# Designing a minibinder against GDP-fucose protein O-fucosyltransferase 1

The starting design is a three-helix minibinder of 64 residues, set against GDP-fucose protein O-fucosyltransferase 1 from Protostomia. All structures here are predicted, and each binding outcome is computed from the modelled interface rather than measured.

Target sequence: MNLQFTILVIFHFFPLHLSTDPNGYIAYCPCMGRFGNQADHFLGALGFSRGINRTLILPPWVEYKFGASRSIQVPFDTYFQVEPLQKYHRVVLMEEFMKDIAPTLWPPEKRVSFCYTTRGSSNGCNAKEGNPFGPFWDTFDVDFVSSQFYGPLHYDVHHSDVAFKWRQAYPSDEFPVLAFAGAPASFPVQPENKGLHKYLAWSDTVSNEADEFIKTKLPRGAFIALHLRNGLDWVRACEHIKSSPSLFAAPQCLGYRGEGGKATVDMCLPDARIVTKQVKRLARGVKDLAAVAVATDSNDMIPELSKALARMEVQVVRIEGSSPHVELAIMGRANFFIGNCISSFSAFVVRERSVRGLPFEFWAYPPPTKKTPSSHDEL

Starting design: DDDLFDDIEPNIELYIDQQVQRYRYYYGDNEEDLKEYRKELEDEFEELKKKSSAREIVIIILWI

The two are predicted to dock like this:
């Protein structure tokens, strides 16, 4: 009598992207601002996820289309390759996580939202309240059953024991996913995380379009890229630079404690005189300069720049691409870059250039290093 | 269009939380100092709401 007791061992023979992480996951909404802000937050979230040893779920980007009533979600790998990030830390696309991992590891009853303290219209994180918060999680049919307030924990895994405190407070067997209402990162990006930009590689689509623009729209030779921020909305924002300094973040050139001085109107909103003077000075020092290429939200100043550079054999052209990402990729490829210290869009280019050892400047930098307070001016 | 930002209180609260955490990083975690700093930010936003649209506030604090 042959009694076969077959113990069915379920082997999970999955490729790497199908394997679960017993240390758990981090999810977040990139719910602040546009791409520039979201990129700062991404680098911080990447550093934080390694610090607490959880796989980072790569969120889709949040985008706003003119005339639309809702924000949209664009897959992370539309703009960036995934594989380079894996050289730094474990990552998985949100789309893959929700399809292949969440059904087992993150069932509806384990879906808890995380925020520093209570927010929104009721007691809790209210992680789906408002735009773009609701639309982001709705894309994945995620609803939260409860909230966790993690204050006073913070994200600085470089200078504190906070990583240990996170693992102790929120063990992965109880909380398989830390789903943050907003990125577990500071804005602007913490200086210790800026170097993580070396793991951001443009997708082939973005890179190929940037290379095609340079090949077909620029003359042979070196080029200087400029980022000009001067749209009406930016003009209004710059009016607040002196009266509300706590609402403005320019640590990328002024330091995180303001060691480099205070932001000025000329740094925020350089006029054509400042722009043409600085470009002309730089142009004299760039070997084999053939072009100045301008990305902007409004006034490209091409007439003024062309006049200022008329004695040189230099073309002045507008940077154009199918997306802002292509424009960033073009500016990152330039021989020299001048950007806006106040702008997170410029900050992206500066970080990319910094990790590659490529030169850059900021408009009207440095600001005056001394205040000249007098009882007359202050009073 | 202003409809995208009809209710910006969650956006303001997220920004304030992140600034309080940044303050802690640079200036320490004294509870009274953190409460005072949060209050200062809240008061600044209440003043800003009196003279600015929701879209303008989002632009000022975040990116644009």
């Amino acid at each position: 009598m042959n009694l076969q007791f077959t113990i069915l061992v379920i082997f999970h023979f999955f490729p790497l992207h199908l394997s679960t992480d017993p240390n758990g996951y981090i999810a977040y909404c990139p719910c602040m601002g546009r791409f520039g802000n979201q990129a700062d937050h991404f680098l911080g979230a990447l550093g934080f996820s390694r610090g607490i040893n959880r796989t980072l779920i790569l969120p889709p980007w949040v985008e706003y289309k003119f005339g639309a009533s809702r924000s949209i979600q664009v897959p992370f790998d539309t703009y960036f390759q995934v594989e380079p990030l894996q050289k730094y830390h474990r990552v998985v696309l949100m789309e893959e996580f929700m399809k292949d991992i969440a059904p087992t590891l993150w069932p509806p009853e384990k879906r808890v939202s995380f925020c520093y303290t209570t927010r929104g219209s009721s007691n809790g994180c209210n992680a789906k309240e408002g735009n773009p918060f609701g639309p982001f999680w709705d894309t994945f049919d995620v609803d939260f059953v409860s909230s966790q307030f993690y204050g006073p924990l913070h994200y600085d895994v470089h200078h504190s024991d906070v990583a240990f405190k996170w693992r102790q407070a929120y063990p992965s067997d109880e909380f398989p996913v830390l789903a943050f209402a907003g990125a577990p990162a500071s804005f602007p990006v913490q200086p210790e995380n800026k170097g993580l930009h070396k793991y951001l590689a443009w997708s082939d689509t973005v890179s190929n379009e940037a290379d095609e623009f340079i090949k077909t729209k620029l003359p042979r030779g070196a080029f200087i890229a400029l980022h000009l921020r001067n749209g009406l909305d930016w003009v209004r924002a710059c009016e607040h630079i002196k009266s509300s300094p706590s609402l403005f973040a320019a640590p990328q050139c002024l330091g995180y404690r303001g060691e480099g001085g205070k932001a000025t109107v000329d740094m925020c909103l350089p006029d054509a005189r400042i722009v043409t003077k600085q470009v002309k000075r730089l142009a004299r020092g760039v070997k084999d300069l053939a072009a100045v290429a301008v990305a902007t939200d409004s006034n490209d100043m091409i007439p003024e720049l062309s006049k200022a550079l008329a004695r040189m054999e230099v073309q002045v052209v507008r940077i154009e691409g199918s997306s802002p990402h292509v424009e960033l990729a073009i500016m990152g490829r330039a021989n020299f870059f001048i950007g806006n210290c106040i702008s997170s869009f410029s900050a992206f280019v500066v970080r990319e250039r910094s990790v590659r050892g490529l030169p850059f400047e900021f408009w009207a930098y440095p600001p005056p290093t001394k205040k000249t307070p007098s009882s007359h001016d202050e009073l | 269009d202003d409809d995208l930002f009809d209710d910006i209180e969650p956006n303001i609260e997220l920004y304030i939380d992140q600034q309080v955490q940044r303050y802690r990083y640079y200036y320490g975690d004294n509870e009274e100092d953190l409460k005072e700093y949060r209050k200062e930010l809240e008061d600044e936003f209440e003043e800003l709401k009196k003279k600015s649209s929701a879209r303008e506030i989002v632009i000022i604090i975040l990116w644009i």

Helix 1 runs across several target loops, placing its Leu14 against the target's Met32 and Phe133, and its Gln21 against Tyr116, His154 and Tyr155. Helix 3 lies along the target's helical stretch from Asp233 to His240, while helix 2 makes little contact.

Each candidate is built from the best design so far, called the reference, and compared with it. Substituted residues always belong to the binder, and the residues they touch to the target.

1. D17Y+L62Y. Asp17 in helix 1 grazes Tyr116, and Leu62 in helix 3 rests on Met32 and Gly33. The candidate ranks lower. Tyr17 reaches Tyr116 and Tyr155, and Tyr62 keeps the leucine's partners, but helix 1 loses contacts with the target's Arg119 and Asn131. The larger rings may shift it.

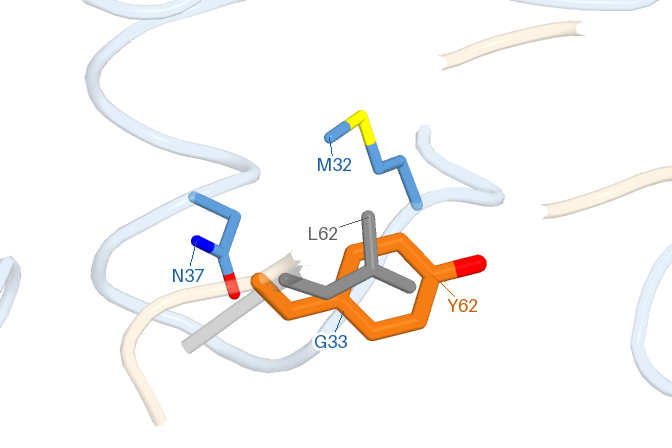
L62Y beside target Met32, Gly33 and Asn37, with the old side chain gray, the new one orange and target residues blue. Throughout, dashed lines are the polar contacts of just the one model drawn; some don't hold up in repeat predictions, and the text doesn't count them.

2. L4H+L14S. Leu4 in the opening loop touches Tyr64, Ser69 and Arg70, while Leu14 covers Met32, Phe133 and Gly182. The modelled interaction gets weaker. No reliable pose emerges, though trading two leucines for polar residues plausibly costs hydrophobic packing.

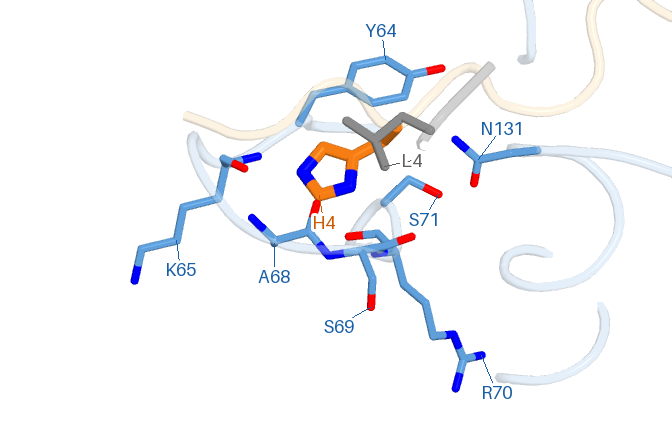
L4H laid onto the reference pose, near target Tyr64, Ser69 and Arg70.

3. Q18R+R22F. In helix 1, Gln18 hydrogen-bonds to His41 and the backbone of Ala183 and Ala185; Arg22 brushes Phe187 and Tyr256. The result is a predicted loss, with an uncertain pose. Arginine may be too long for the glutamine's site.

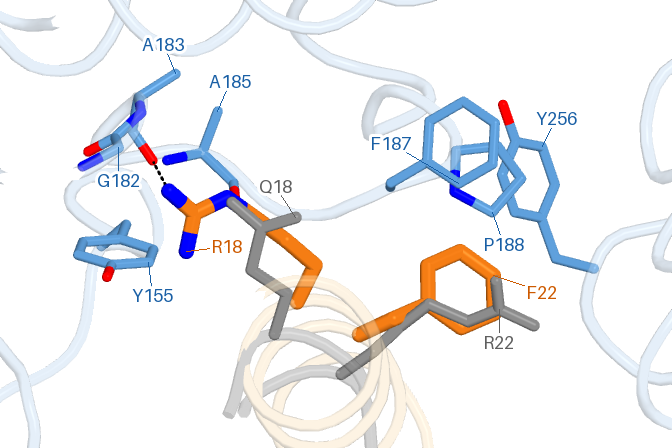
Q18R+R22F among target Ala183, Ala185, Phe187 and Tyr256.

4. L41D+L48F. These helix 2 leucines only skim the target, Leu41 at Ser246 and Leu48 at His240 and Leu247. The candidate is predicted to bind far worse and cannot be placed confidently. Such light contacts do not explain the drop; perhaps the leucines support the binder's own fold.

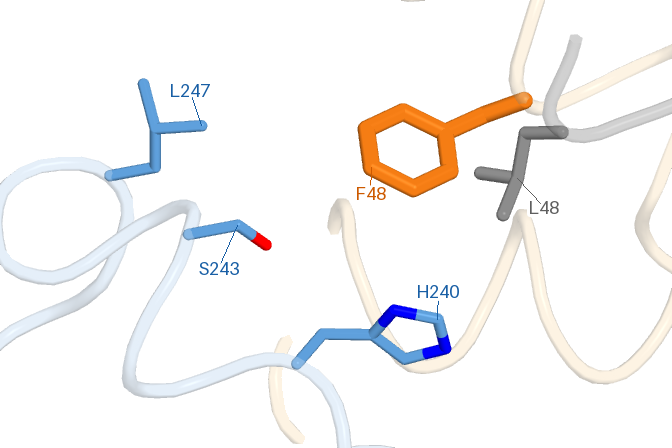
L48F near target His240, Ser243 and Leu247.

5. I59R. Ile59 in helix 3 lies against Asp233. The ranking hardly moves, and the reference stays. Arg59 forms a salt bridge with Asp233 while the binder's Arg55 loses its own, so one charge pair seems simply to replace another.

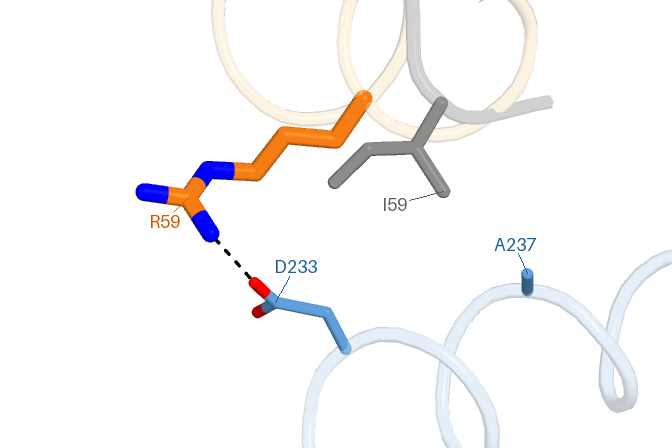
I59R beside target Asp233 and Ala237.

6. R24Q. Arg24 in helix 1 hydrogen-bonds to Tyr116 and leans on His154. This substitution is predicted to boost binding and enters the reference. Gln24 keeps both contacts and adds a hydrogen bond to the backbone of Pro152. The shorter, neutral amide probably fits this loop more closely.

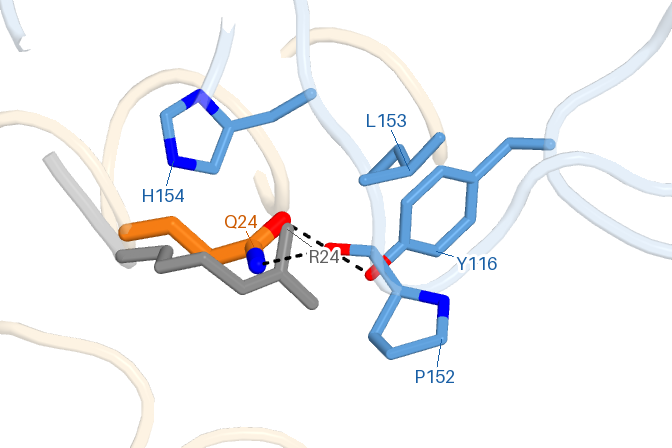
R24Q with target Tyr116, Pro152 and His154.

7. Y25Q+D29L. Tyr25, late in helix 1, touches Asp156 and His159 and hydrogen-bonds to Glu192; Asp29 in the next loop grazes His154. A large predicted loss follows. Gln25 keeps Asp156 and bonds to Gln190, while Leu29 finds no lasting partner. Losing hydrophobic bulk at position 25 may be part of the cost.

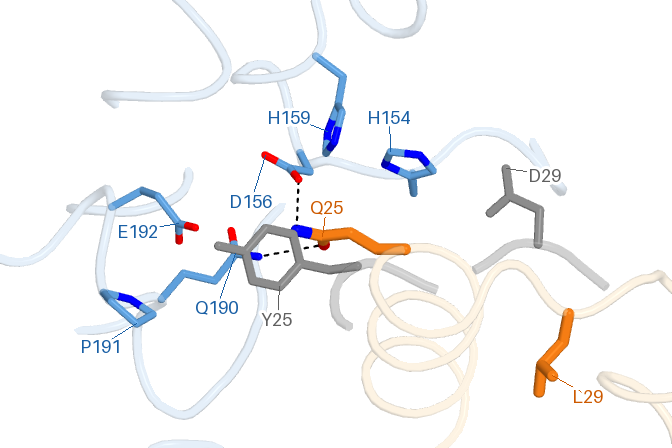
Y25Q+D29L near target His154, Asp156, Gln190 and Glu192.

8. L14V+R38Q+L48K+L62P. Leu14 sits on Phe133 and Gly182, Arg38 in helix 2 skims Tyr116, and Leu48 meets His240. The backbone of Leu62 hydrogen-bonds to Gly33, Arg34 and Asn37. The candidate ranks far lower, with no dependable pose. Proline is one suspect, since it disrupts helices and cannot donate a backbone hydrogen bond.

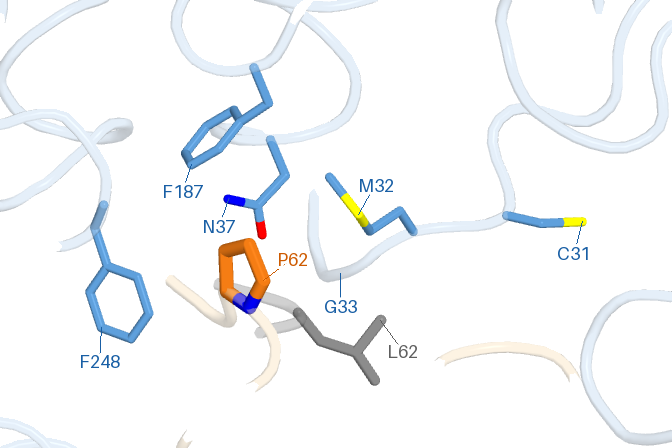
L62P beside target Met32, Gly33 and Asn37.

9. S52Y+I60M. Ser52, in the loop before helix 3, hydrogen-bonds to His240; Ile60 contacts Ala237, His240 and Leu247. The modelled interaction gets stronger, and both substitutions carry forward. Tyr52 keeps the hydrogen bond and also packs against His240, while Met60 settles on Arg236 and Ala237. Together they may cover this target helix better.

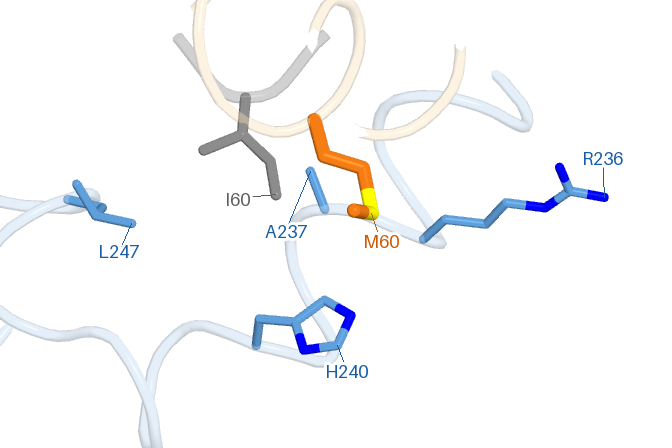
I60M with target Arg236, Ala237, His240 and Leu247.

10. Q18E+Q19K. Gln18 bonds to the backbone of Ala183 and Ala185, and Gln19 brushes Ser186 and Phe187. Predicted binding is about the same, so neither is kept. Glu18 bonds to His41, and both new residues to the backbone of Phe187. Hydrogen bonds lost at the target's Asn131 and Arg257 may offset this.

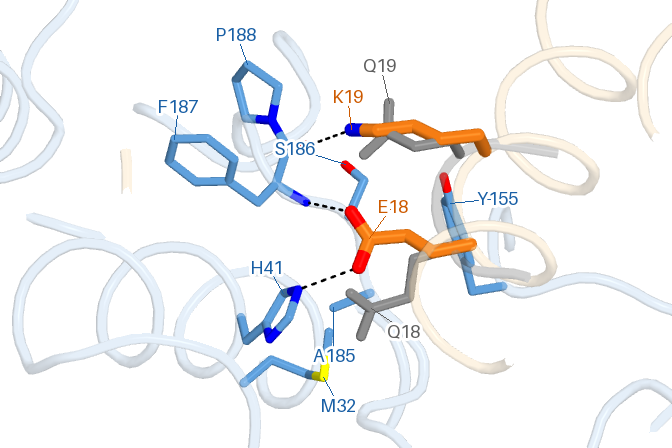
Q18E+Q19K near target His41, Ser186 and Phe187.

11. D2V+Q24T+Y26K+I64H. Asp2 grazes Ala68, Gln24 bonds to Tyr116 and Pro152, and Tyr26 rests on Tyr256 and Arg257. The terminal Ile64 nestles against Trp234, Phe248 and Ile342. The modelled interaction gets much weaker. Val2 and Lys26 make no steady contact, Thr24 keeps only His154, and His64 retains Trp234 and Phe248 but loses the isoleucine's backbone hydrogen bonds. These losses probably add up.

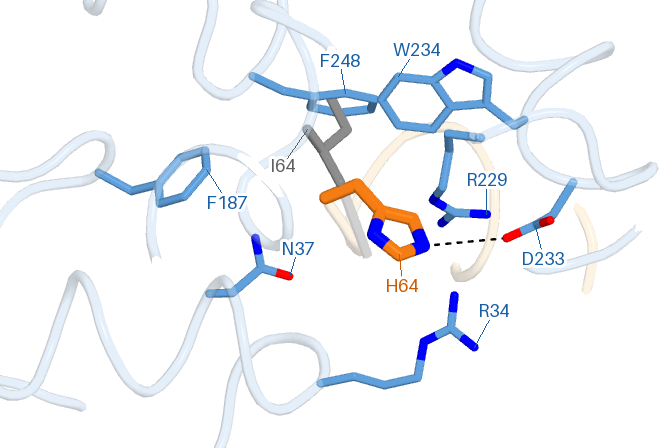
I64H among target Arg229, Trp234 and Phe248.

12. N11F+Q18E+Y25I+I61F. In helix 1, Asn11 bonds to the backbone of Asn131, Gln18 to that of Ala183 and Ala185, and Tyr25 touches Asp156. Ile61 in helix 3 contacts Leu247 and Phe248. The candidate ranks higher and becomes the reference. Phe11 covers Met32, Pro132 and Phe133, Glu18 bonds to His41 and the Phe187 backbone, Ile25 spans His154 to Asp156, and Phe61 meets His240. Added nonpolar packing is a plausible cause, though no single substitution can take the credit.

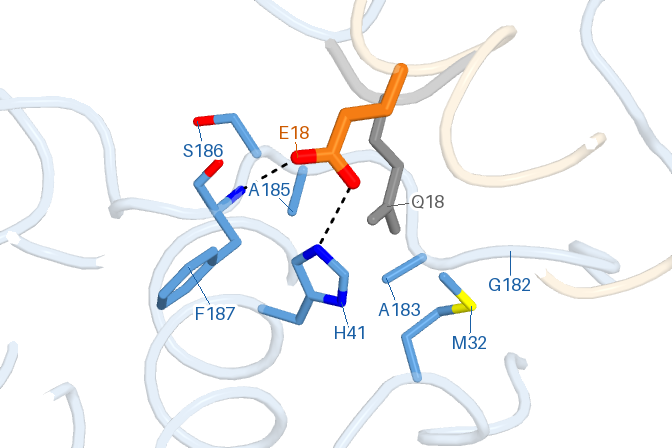
Q18E beside target His41, Ala183, Ala185 and Phe187.

13. F11Y+E18Q+V20A+R38E. Phe11 occupies the Met32 patch, Glu18 bonds to His41 and Phe187, Val20 lies on Tyr116, and Arg38 skims it. This set is predicted to diminish binding. Tyr11 adds hydrogen bonds to Tyr64 and the Cys31 backbone, Ala20 keeps Tyr116, and Gln18 bonds only to the Ala183 backbone. Glu38 pairs with Arg119 as the binder's Glu13 loses that salt bridge. The new polar contacts apparently fail to repay those surrendered.

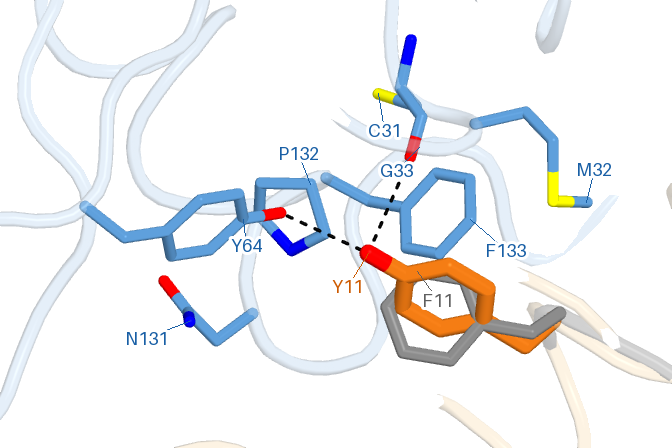
F11Y with target Cys31, Met32, Tyr64 and Phe133.

14. R22E. Arg22 hydrogen-bonds to the backbone of Tyr256. The candidate ranks about level with the reference and is set aside. Glu22 only brushes Tyr155 and Arg257, suggesting that the bond matters little or that new helix 1 contacts around the target's Arg119 compensate.

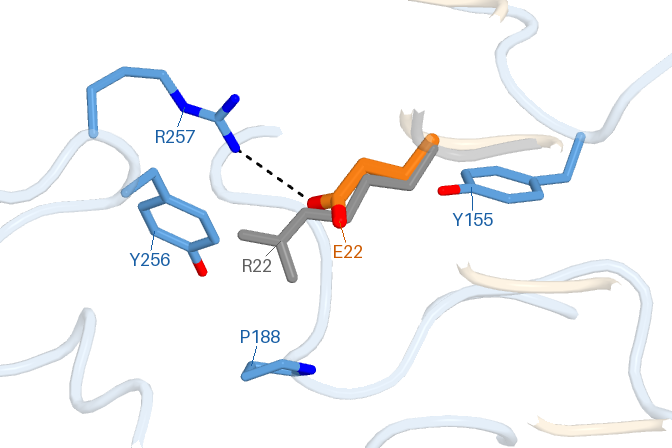
R22E near target Tyr155, Tyr256 and Arg257.

15. L34V+E56R. Leu34 in helix 2 grazes Tyr116, and Glu56 in helix 3 forms a salt bridge with Arg236. Predicted binding holds steady, leaving the reference unchanged. Val34 still grazes Tyr116, while Arg56 puts a like charge beside Arg236. The contacts do not explain why this is tolerated.

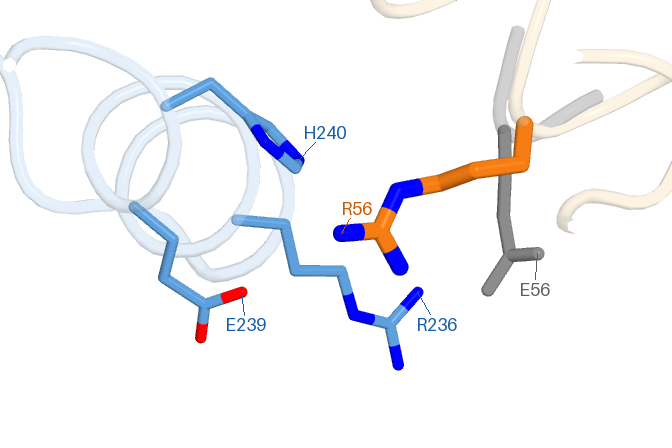
E56R beside target Arg236, Glu239 and His240.

16. F11Q+E13R+D17E+E18D. Along helix 1, Phe11 covers Met32, Pro132 and Phe133, Glu13 pairs with Arg119, Asp17 touches Tyr116, and Glu18 links His41 and Phe187. The candidate is predicted to bind worse. Gln11 retains only Phe133, Arg13 switches to Glu129, Glu17 scarcely meets Tyr116, and Asp18 keeps His41 but loses Phe187. Less nonpolar cover and a shorter acid may both contribute.

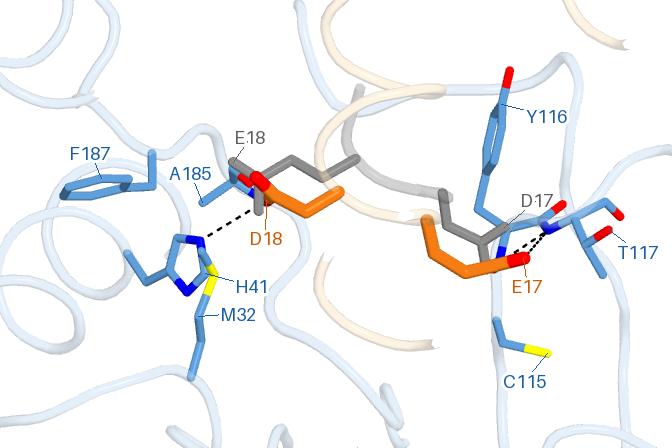
D17E+E18D near target His41, Tyr116 and Phe187.

The best design is candidate 12, which carries N11F+Q18E+R24Q+Y25I+S52Y+I60M+I61F. It is predicted to bind far better than the start, with a confidently modelled interface.

Final design: DDDLFDDIEPFIELYIDEQVQRYQIYYGDNEEDLKEYRKELEDEFEELKKKYSAREIVIMFLWI

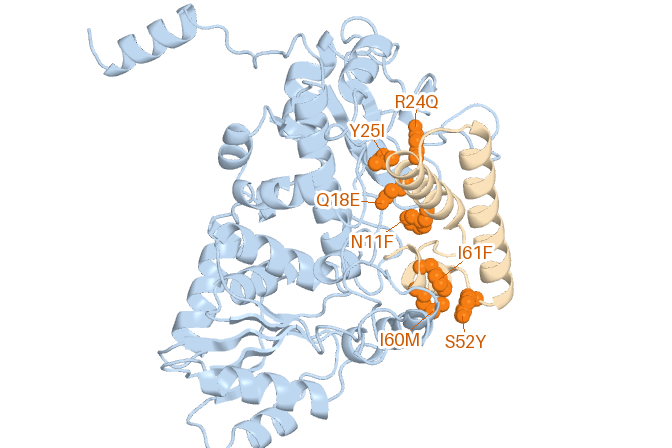
The final complex, with the target pale blue, the binder pale orange and side chains that differ from the start as orange spheres.

The predictions favor a binder whose helix 1 brings large hydrophobic side chains, Phe11 and Leu14, to the target's Met32 and Phe133. Farther along, they favor polar groups with suitable reach: Glu18 toward the target's His41 and Phe187, and Gln24 toward its Tyr116 and Pro152. The binder's Gln21 and nonpolar Ile25 cover the target loop around His154, and its Tyr26 lies against Arg257. On the other side, aromatic Tyr52 and Phe61 meet the target's His240, with flexible Met60 on Arg236 and Ala237. Only R24Q shows a predicted gain on its own; the other preferences are inferred from grouped substitutions.

The predictions disfavor sets that replace the binder's leucines with polar residues, even where they hardly meet the target, or that put arginine at position 18 or proline in helix 3. Charge changes at binder positions 22, 56 and 59 make little predicted difference, so a new salt bridge alone is a poor reason to expect a gain.